A nanobody against a START-like domain protein from Bacteroidota

The surface this nanobody covers on its target, a START-like domain-containing protein from Bacteroidota, lies where helix meets strands and loops. It combines a cluster of aromatic and aliphatic side chains with acidic and amide groups.

Target sequence: MSKQLYTLEYPVRCSPTILFEFLATSNGLGEWFAENVDERNGRFYFGWNGSHEEAEVVDQEEERFIRFHWAGAPKNEYFEFRIDKSEITNQTILVITDFAEKRDIKDQSQLWDYQVKELFHRLGN

Starting nanobody sequence: QLQLVESGGGLVQAGGSMRLSCAASRNIDLPQMGWHRQAPGKQRELVAKIPILGLYYADSVKGRFTISRDNTKNTVYLQMNSLKVEDTAVYYCAASPGFPDRRYWGQGTQVTVSS

Backbone model:
């Protein structure tokens, strides 16, 4: 069964420089996304529940976005953190793009909401 | 591979109670555990889950069903009270690591509520 692309947006009070460090480095991701994170040669190892999931960085641009591909997933699937700016409010916007089964998107969105809440806590938001 | 095995199903009279168990083949301290059901001629629906963000119950079971977890036994339970004929279904245990979107399913256990 093919997964579908979905996108979530989160306003955040944080400079793009600081936010990108939390999105794109092992130390930063270890503060909110996973229990521990190791990184070697563009491959990330995210630890949860005594095991880990591996992802490769497939594209990035400093202070703009980073895109990951889960090891073993179909080539077209990825997850991405992107930093945008609201033209109306001038707020920084964290944009998360992910793939999930249609029936799972609501549950996956709740997980992202939970993780992003942890990120914002760490950022002092 | 994580394997999930449901037990505790069977025949029960309306108004009765039943407790389902879901045993995991290894540590089940995963961020999402839950129960789904599929009644004859209907799509599988989420009944209850233990997500990171607290408990969820379908509207049709709120106040009657309780989900719980015993990590020392690698087991998740569904306590079903005040059962109705409409609760008749195959009940499935499910577990997820969260990211990536991957779900493990049990084979299901039949619950039949007679009037």
């Amino acid at each position: 069964m093919s997964k579908q692309l979905y996108t979530l947006e989160y306003p955040v009070r944080c400079s793009p420089t600081i936010l990108f460090e939390f999105l794109a480095t092992s130390n930063g991701l270890g503060e909110w996304f996973a229990e521990n994170v190791d990184e070697r040669n563009g491959r990330f190892y995210f630890g949860w529940n005594g095991s880990h999931e591996e992802a490769e960085v497939v594209d990035q641009e400093e202070e703009r976005f980073i895109r990951f591909h889960w090891a073993g997933a179909p080539k077209n699937e990825y997850f991405e953190f992107r930093i945008d700016k609201s033209e109306i409010t001038n707020q920084t916007i964290l944009v998360i793009t992910d793939f999930a089964e249609k029936r799972d998107i609501k549950d996956q969105s709740q997980l992202w909401d939970y993780q992003v809440k942890e990120l914002f806590h760490r950022l002092g938001n | 591979q994580l394997q999930l095995v449901e037990s505790g199903g069977g025949l029960v009279q309306a108004g009765g109670s039943m407790r389902l168990s879901c045993a995991a083949s290894r540590n089940i301290d995963l961020p999402q555990m839950g129960w789904h059901r599929q009644a004859p001629g209907k799509q599988r629906e989420l009944v209850a889950k233990i997500p990171i963000l607290g408990l969820y119950y379908a509207d049709s079971v709120k106040g009657r069903f309780t989900i719980s977890r015993d990590n020392t036994k690698n087991t998740v339970y569904l306590q079903m009270n005040s059962l109705k004929v409409e609760d008749t279904a195959v009940y499935y245990c499910a577990a997820s690591p969260g990211f990536p979107d991957r779900r493990y399913w049990g084979q299901g256990t039949q619950v039949t509520v007679s009037s």

All structures and binding outcomes here come from computation, not measurement. Residues are numbered sequentially along each chain, without an antibody numbering scheme.

At the start, the binder's CDR3 loop sets Phe99 among the target's Phe33, Trp48, Trp70, Leu111, Trp112 and Gln115. Binder residues Lys49, Arg102 and Arg103 form salt bridges with target Asp107, Glu53 and Asp104, respectively. CDR2 leans on target Tyr114, and CDR1 makes a backbone hydrogen bond to target Asn49. Each round alters the incumbent, the best design so far, and is judged against it.

Round 1 changes Leu30 to Phe and Gln32 to Asn in CDR1, and predicted affinity increases. Leu30 grazes target Asn49, whereas Phe30 has no steady partner; Asn32 lightly touches target Asp107, where Gln32 has no lasting contact. These marginal differences do not explain the gain, and neither substitution can be credited alone. Both are carried forward.

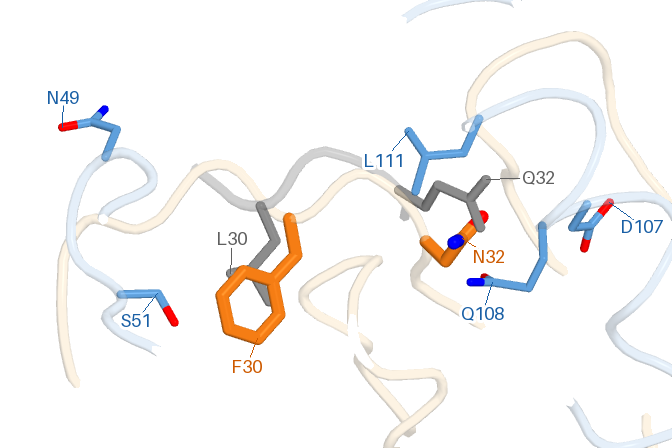
Leu30 to Phe and Gln32 to Asn, with old side chains gray, new ones orange, and target residues including Asn49, Asp107 and Leu111 blue. Dashes in these pictures mark polar contacts in a single prediction; some don't hold up in repeat predictions, and the text doesn't count them.

Round 2 pairs Ile28 to Leu in CDR1 with Pro51 to Asp in CDR2. The variant ranks far lower and is dropped. The original residues only brush target Asn49 and Asp107, respectively, yet the altered binder cannot be placed reliably. A new carboxylate near target Asp107 may be repelled, although the effect of Leu28 cannot be separated.

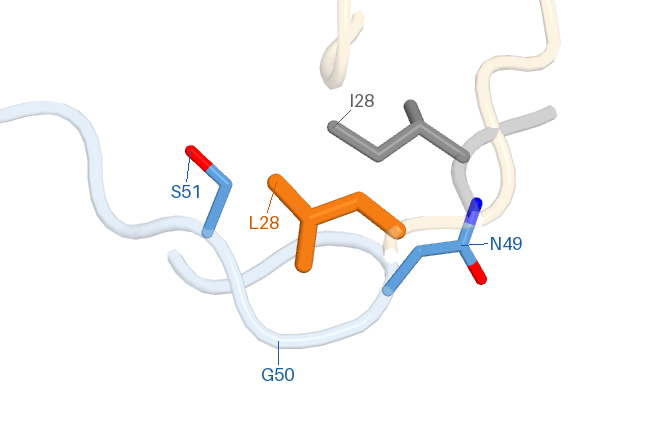
Ile28 to Leu, beside target Asn49, Gly50 and Ser51.

In round 3, Phe30 to Trp in CDR1 and Phe99 to His in CDR3 are together predicted to be very harmful, so the incumbent stays. Binder Phe30 has no steady contact to lose, but Phe99 nestles in the target's aromatic cluster. No dependable pose emerges for the variant. Histidine, smaller and more polar, plausibly suits that nonpolar setting poorly.

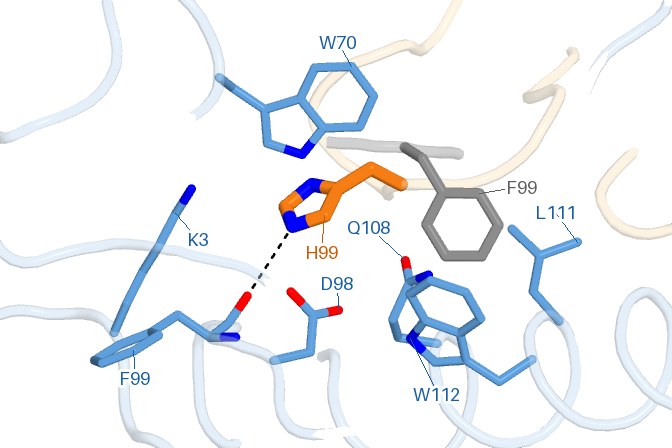
Binder Phe99 to His, with target Trp70, Gln108, Leu111 and Trp112.

Round 4 combines Lys49 to Asn in CDR2 with Phe99 to Tyr, and scores far below the incumbent. The binding geometry becomes uncertain. Neutral asparagine cannot reproduce the lysine's salt bridge to target Asp107, and tyrosine would bring a hydroxyl among the hydrophobic side chains that surround the phenylalanine. Either could account for the loss.

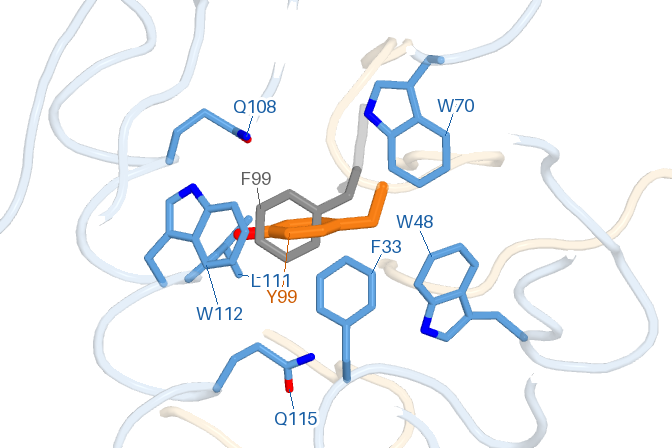
Binder Phe99 to Tyr, among target Phe33, Trp48, Trp70 and Trp112.

Round 5 changes Arg26 to Asn in CDR1, and predicted affinity is essentially unchanged. The arginine's hydrogen bond to the backbone of target Gly50 disappears, and asparagine finds no regular partner, while binder Ile28 settles against target Ser51. The bond may be worth little, or the new packing may offset it. The incumbent keeps Arg26.

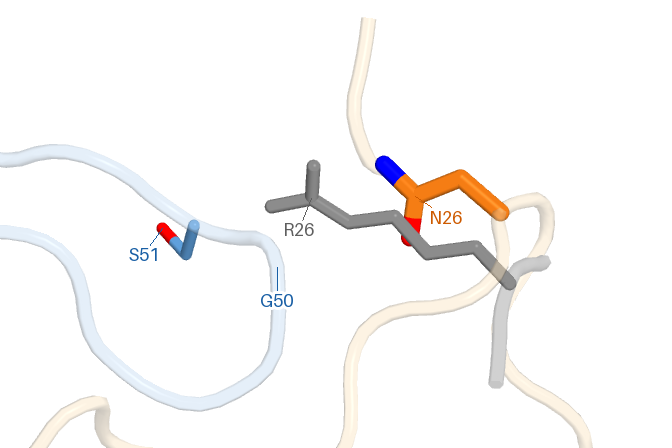
Arg26 to Asn, near target Gly50 and Ser51.

Round 6 brings Pro97 to Lys and Pro100 to Glu into CDR3. Predicted affinity decreases sharply, and neither is kept. Pro97 has no stable contact, but Pro100 rests on target Glu53 and Trp70; the variant lacks a trustworthy pose. Glutamate could be repelled by that acidic neighbour, and replacing both prolines may loosen the loop.

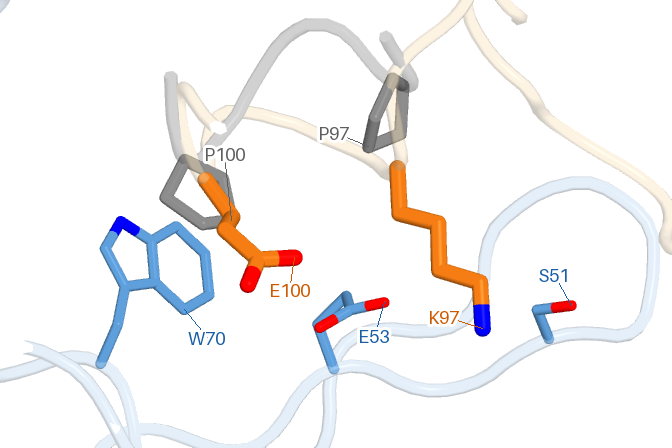
Pro97 to Lys and Pro100 to Glu, with target Ser51, Glu53 and Trp70.

Round 7 makes a single substitution in the binder, Phe99 to Val, which ranks far lower. The ring's packing in the aromatic cluster gives way to a complex that cannot be modelled with confidence. Here the loss belongs to this position alone. Valine is nonpolar, so hydrophobicity is apparently insufficient: a short, branched side chain probably cannot reach far enough to fill the site.

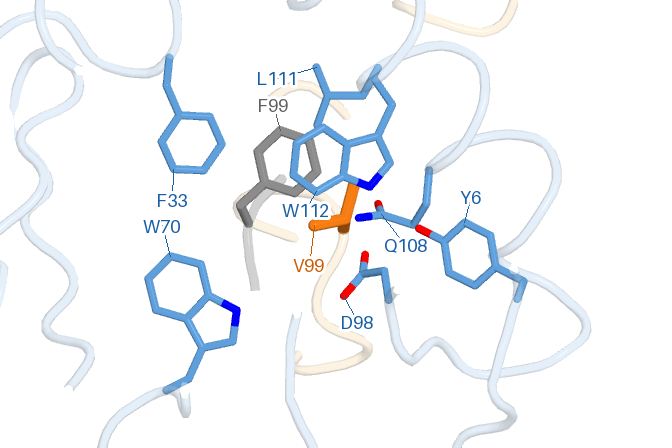
Binder Phe99 to Val, laid onto the earlier design's pose, with target Phe33, Trp70, Leu111 and Trp112.

Round 8 changes Pro51 to Val in CDR2, and the result scores above the incumbent and replaces it. Proline skims target Asp107, while valine skims both Asp107 and Gln110 on the helix. Elsewhere, binder Leu53 gains packing against target Gln110, and binder Asp29 against target Asn49. Since valine itself touches so lightly, the benefit may come from how the surrounding loops settle.

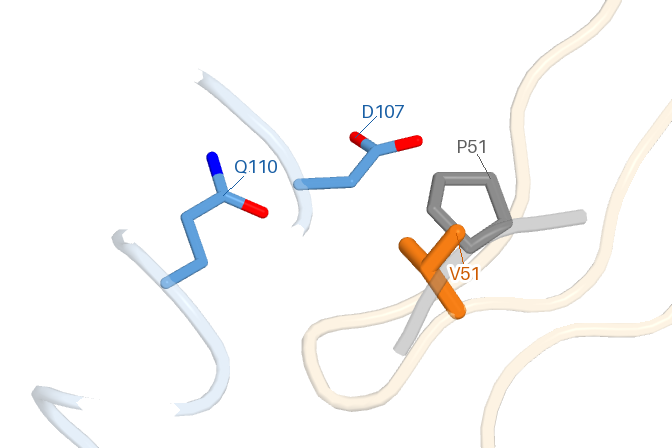
Pro51 to Val, beside target Asp107 and Gln110.

In round 9, Pro97 to His accompanies Phe99 to His in CDR3, and predicted affinity decreases greatly. In the incumbent, which stands, Pro97 just reaches target Glu53 and Phe99 occupies the aromatic cluster. Neither histidine can be located with confidence. The parallel with round 3 suggests that a polar ring is unwelcome at position 99, though histidine is not tested alone in either round.

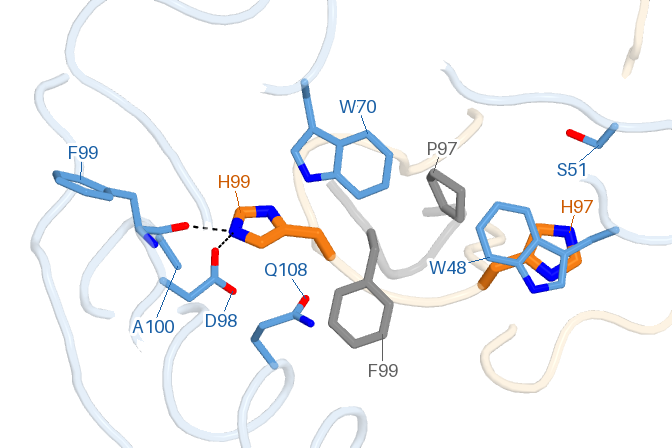
Binder Pro97 to His and Phe99 to His, with target Trp48, Ser51, Trp70 and Gln108.

Round 10 pairs Pro31 to Gly in CDR1 with Phe99 to Met in CDR3. The combination is predicted to be helpful and becomes the incumbent. Gly31 only grazes target Leu111, against which proline packs. Met99 retains contact with target Phe33, Trp48, Leu111 and Trp112, gives up Trp70 and Gln115, and takes over from binder Gly98 a backbone hydrogen bond to target Gln108.

In CDR1, Arg26 now bonds to the backbone of target Asn49 and lies against target Ser51, while Ile28 replaces Asp29 in packing against that asparagine. Long, flexible and nonpolar, methionine may reach where valine cannot, and glycine may let CDR1 readjust. Their separate contributions are unknown.

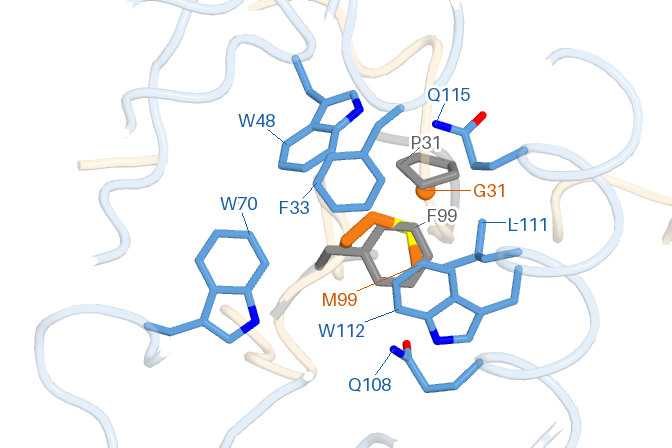
Binder Pro31 to Gly and Phe99 to Met, with target Phe33, Trp48, Leu111 and Trp112.

Round 11 changes Met99 to Pro and Asp101 to Ser in CDR3, and ranks far below the incumbent. No reliable pose remains. Proline lacks both methionine's reach and a backbone amide hydrogen. Serine replaces an aspartate that hydrogen-bonds with target Lys3 and Glu101 and fits against target Ala100, Asp104 and Gln108, so either substitution could be costly.

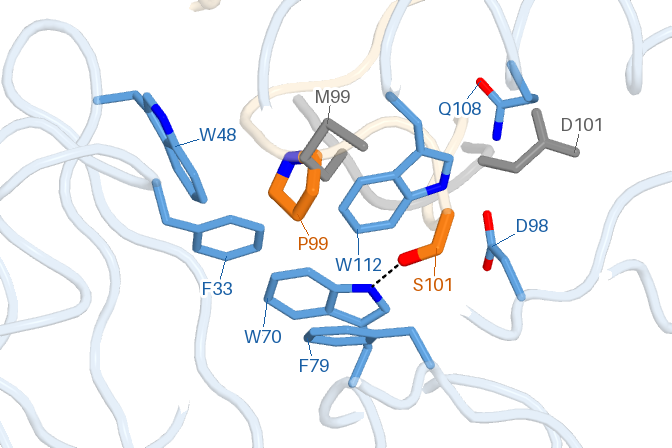
Met99 to Pro and Asp101 to Ser, with target Phe33, Trp48, Trp70 and Gln108.

With Phe30 to Trp in CDR1 and Val51 to Ile in CDR2, round 12 gives a large decrease in predicted affinity. By now the incumbent's Phe30 lies against target Trp48, Leu111 and Gln115; tryptophan keeps the backbone bond to target Asn49 but loses Leu111. Ile51 presses on target Asp107 where valine only brushes it, and binder Arg26 and Ile28 lose their hold on target Asn49. The added bulk may displace the loops, and both substitutions are discarded.

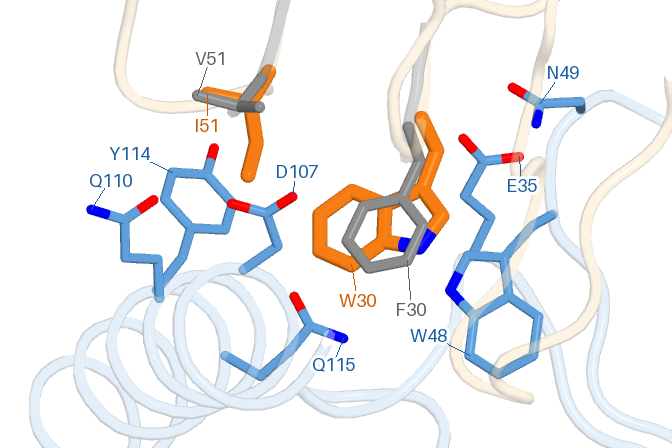
Phe30 to Trp and Val51 to Ile, with target Trp48, Asn49, Asp107 and Gln115.

Round 13, Ser96 to Phe in CDR3, is predicted to be harmful and is not retained. Serine has no steady contact, whereas the ring meets target Asp104, and binder Arg102 gains a hydrogen bond to the backbone of target Ala71. However, binder Arg26 loses its bond to target Asn49, and binder Asp101 its packing against target Gln108. A nonpolar ring beside a carboxylate is probably poor compensation.

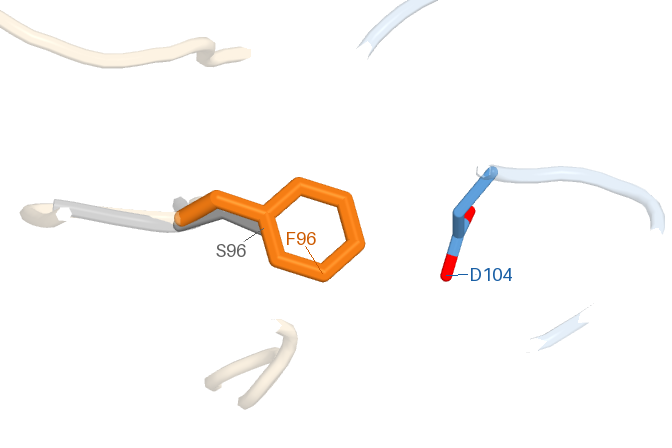
Ser96 to Phe, beside target Asp104.

Round 14 combines Pro100 to Ala with Asp101 to Ser in CDR3 and scores far below the incumbent. Alanine preserves proline's contacts with target Glu53 and Trp70 and adds Trp48, but serine trades the aspartate's whole network for packing against target Trp70. CDR1 also rearranges, taking Phe30 off target Trp48 and bringing Asp29 near the like-charged target Glu35. The lost network is a likely cause, though not an isolated one.

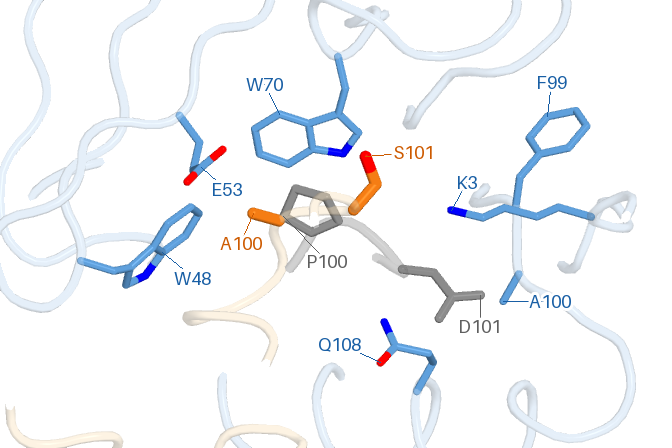
Pro100 to Ala and Asp101 to Ser, with target Lys3, Glu53, Trp70 and Gln108.

Round 15 changes Asp29 to Pro in CDR1 and Leu53 to Gly in CDR2; the variant ranks lower and is set aside. Proline still touches target Asn49, but without the aspartate's backbone hydrogen bond, and glycine forfeits leucine's packing against target Gln110. Binder Pro97 also loses its backbone bond to target Asn49. A new contact between binder Phe30 and target Tyr114 seems too little to offset these losses.

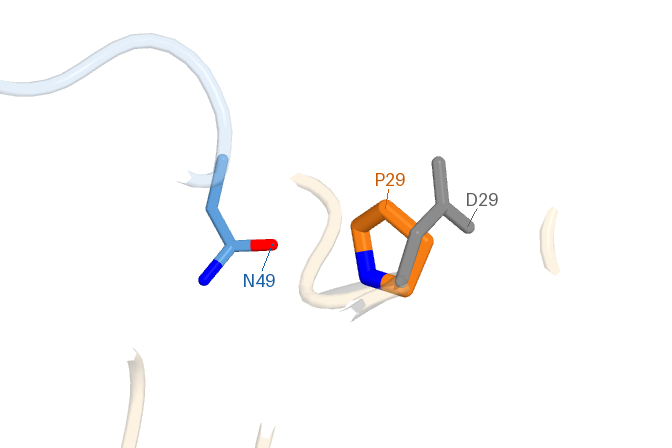
Asp29 to Pro, next to target Asn49.

In round 16, Phe30 to Met in CDR1 and Gly98 to Ile in CDR3 are predicted to be strongly harmful, leaving the incumbent in place. The variant's position on the target is unresolved. Methionine removes the ring that meets target Trp48, Leu111 and Gln115. Glycine sits just within reach of target Trp48 and Leu111, so isoleucine might crowd them or distort the loop.

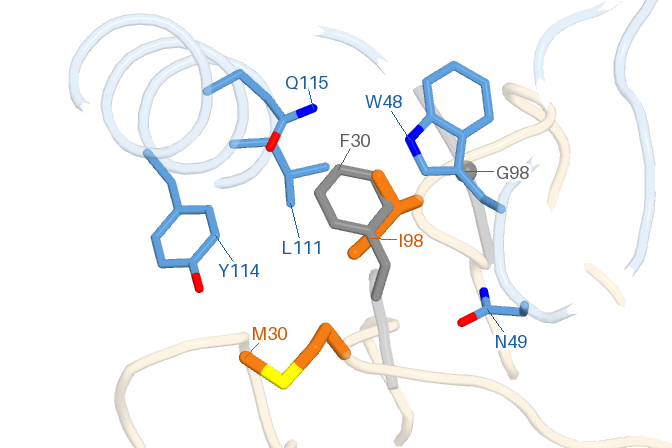
Phe30 to Met and Gly98 to Ile, laid onto the earlier design's pose, with target Trp48, Leu111 and Gln115.

Round 17 changes Pro97 to Leu and Pro100 to Leu in CDR3, and predicted affinity decreases steeply. Leu97 exchanges a backbone hydrogen bond to target Asn49 for glancing contact with it and Trp48. Leu100 keeps target Trp70 but loses Glu53, and binder Arg26 and Ile28 again release target Asn49. The prolines may maintain a compact loop shape that leucines do not.

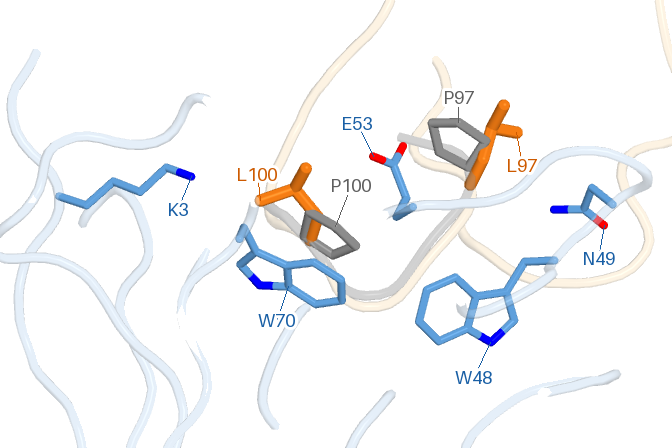
Pro97 to Leu and Pro100 to Leu, with target Trp48, Asn49, Glu53 and Trp70.

The best design overall is the incumbent from round 10, carrying Leu30 to Phe, Pro31 to Gly, Gln32 to Asn, Pro51 to Val and Phe99 to Met. It ranks far higher than the start, and its interface is predicted with moderate confidence.

Final nanobody sequence: QLQLVESGGGLVQAGGSMRLSCAASRNIDFGNMGWHRQAPGKQRELVAKIVILGLYYADSVKGRFTISRDNTKNTVYLQMNSLKVEDTAVYYCAASPGMPDRRYWGQGTQVTVSS

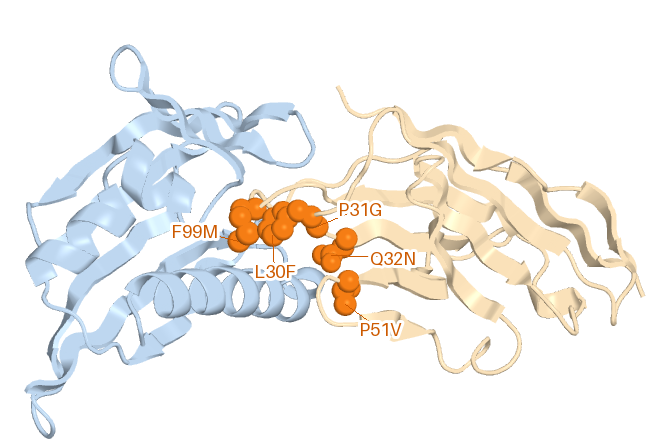
The whole final complex, with the target pale blue, the binder pale orange, and side chains that differ from the start as orange spheres.

Against this target, the predictions favor a sizeable nonpolar side chain at binder position 99, methionine or phenylalanine, reaching into the aromatic cluster. Around it they favor keeping Pro97, Gly98 and Pro100, which probably shape the loop, and Asp101 with its hydrogen bonds. In the best model, binder Phe30 extends the hydrophobic contact, CDR1 grips target Asn49, and binder Ile52 and Leu53 cover the helix beside a modest valine at position 51. The binder's basic Lys49, Arg102 and Arg103 pair with the target's acids.

The predictions disfavor a short, branched residue at binder position 99 and a bulky ring at 96. On the weaker evidence of paired substitutions, they also disfavor polar rings at 99, tryptophan at 30, acids at 51 or 100, and removal of the CDR3 prolines or Asp101. Added contact is predicted to be a poor bargain when it costs hydrogen bonds to the target's Asn49 loop.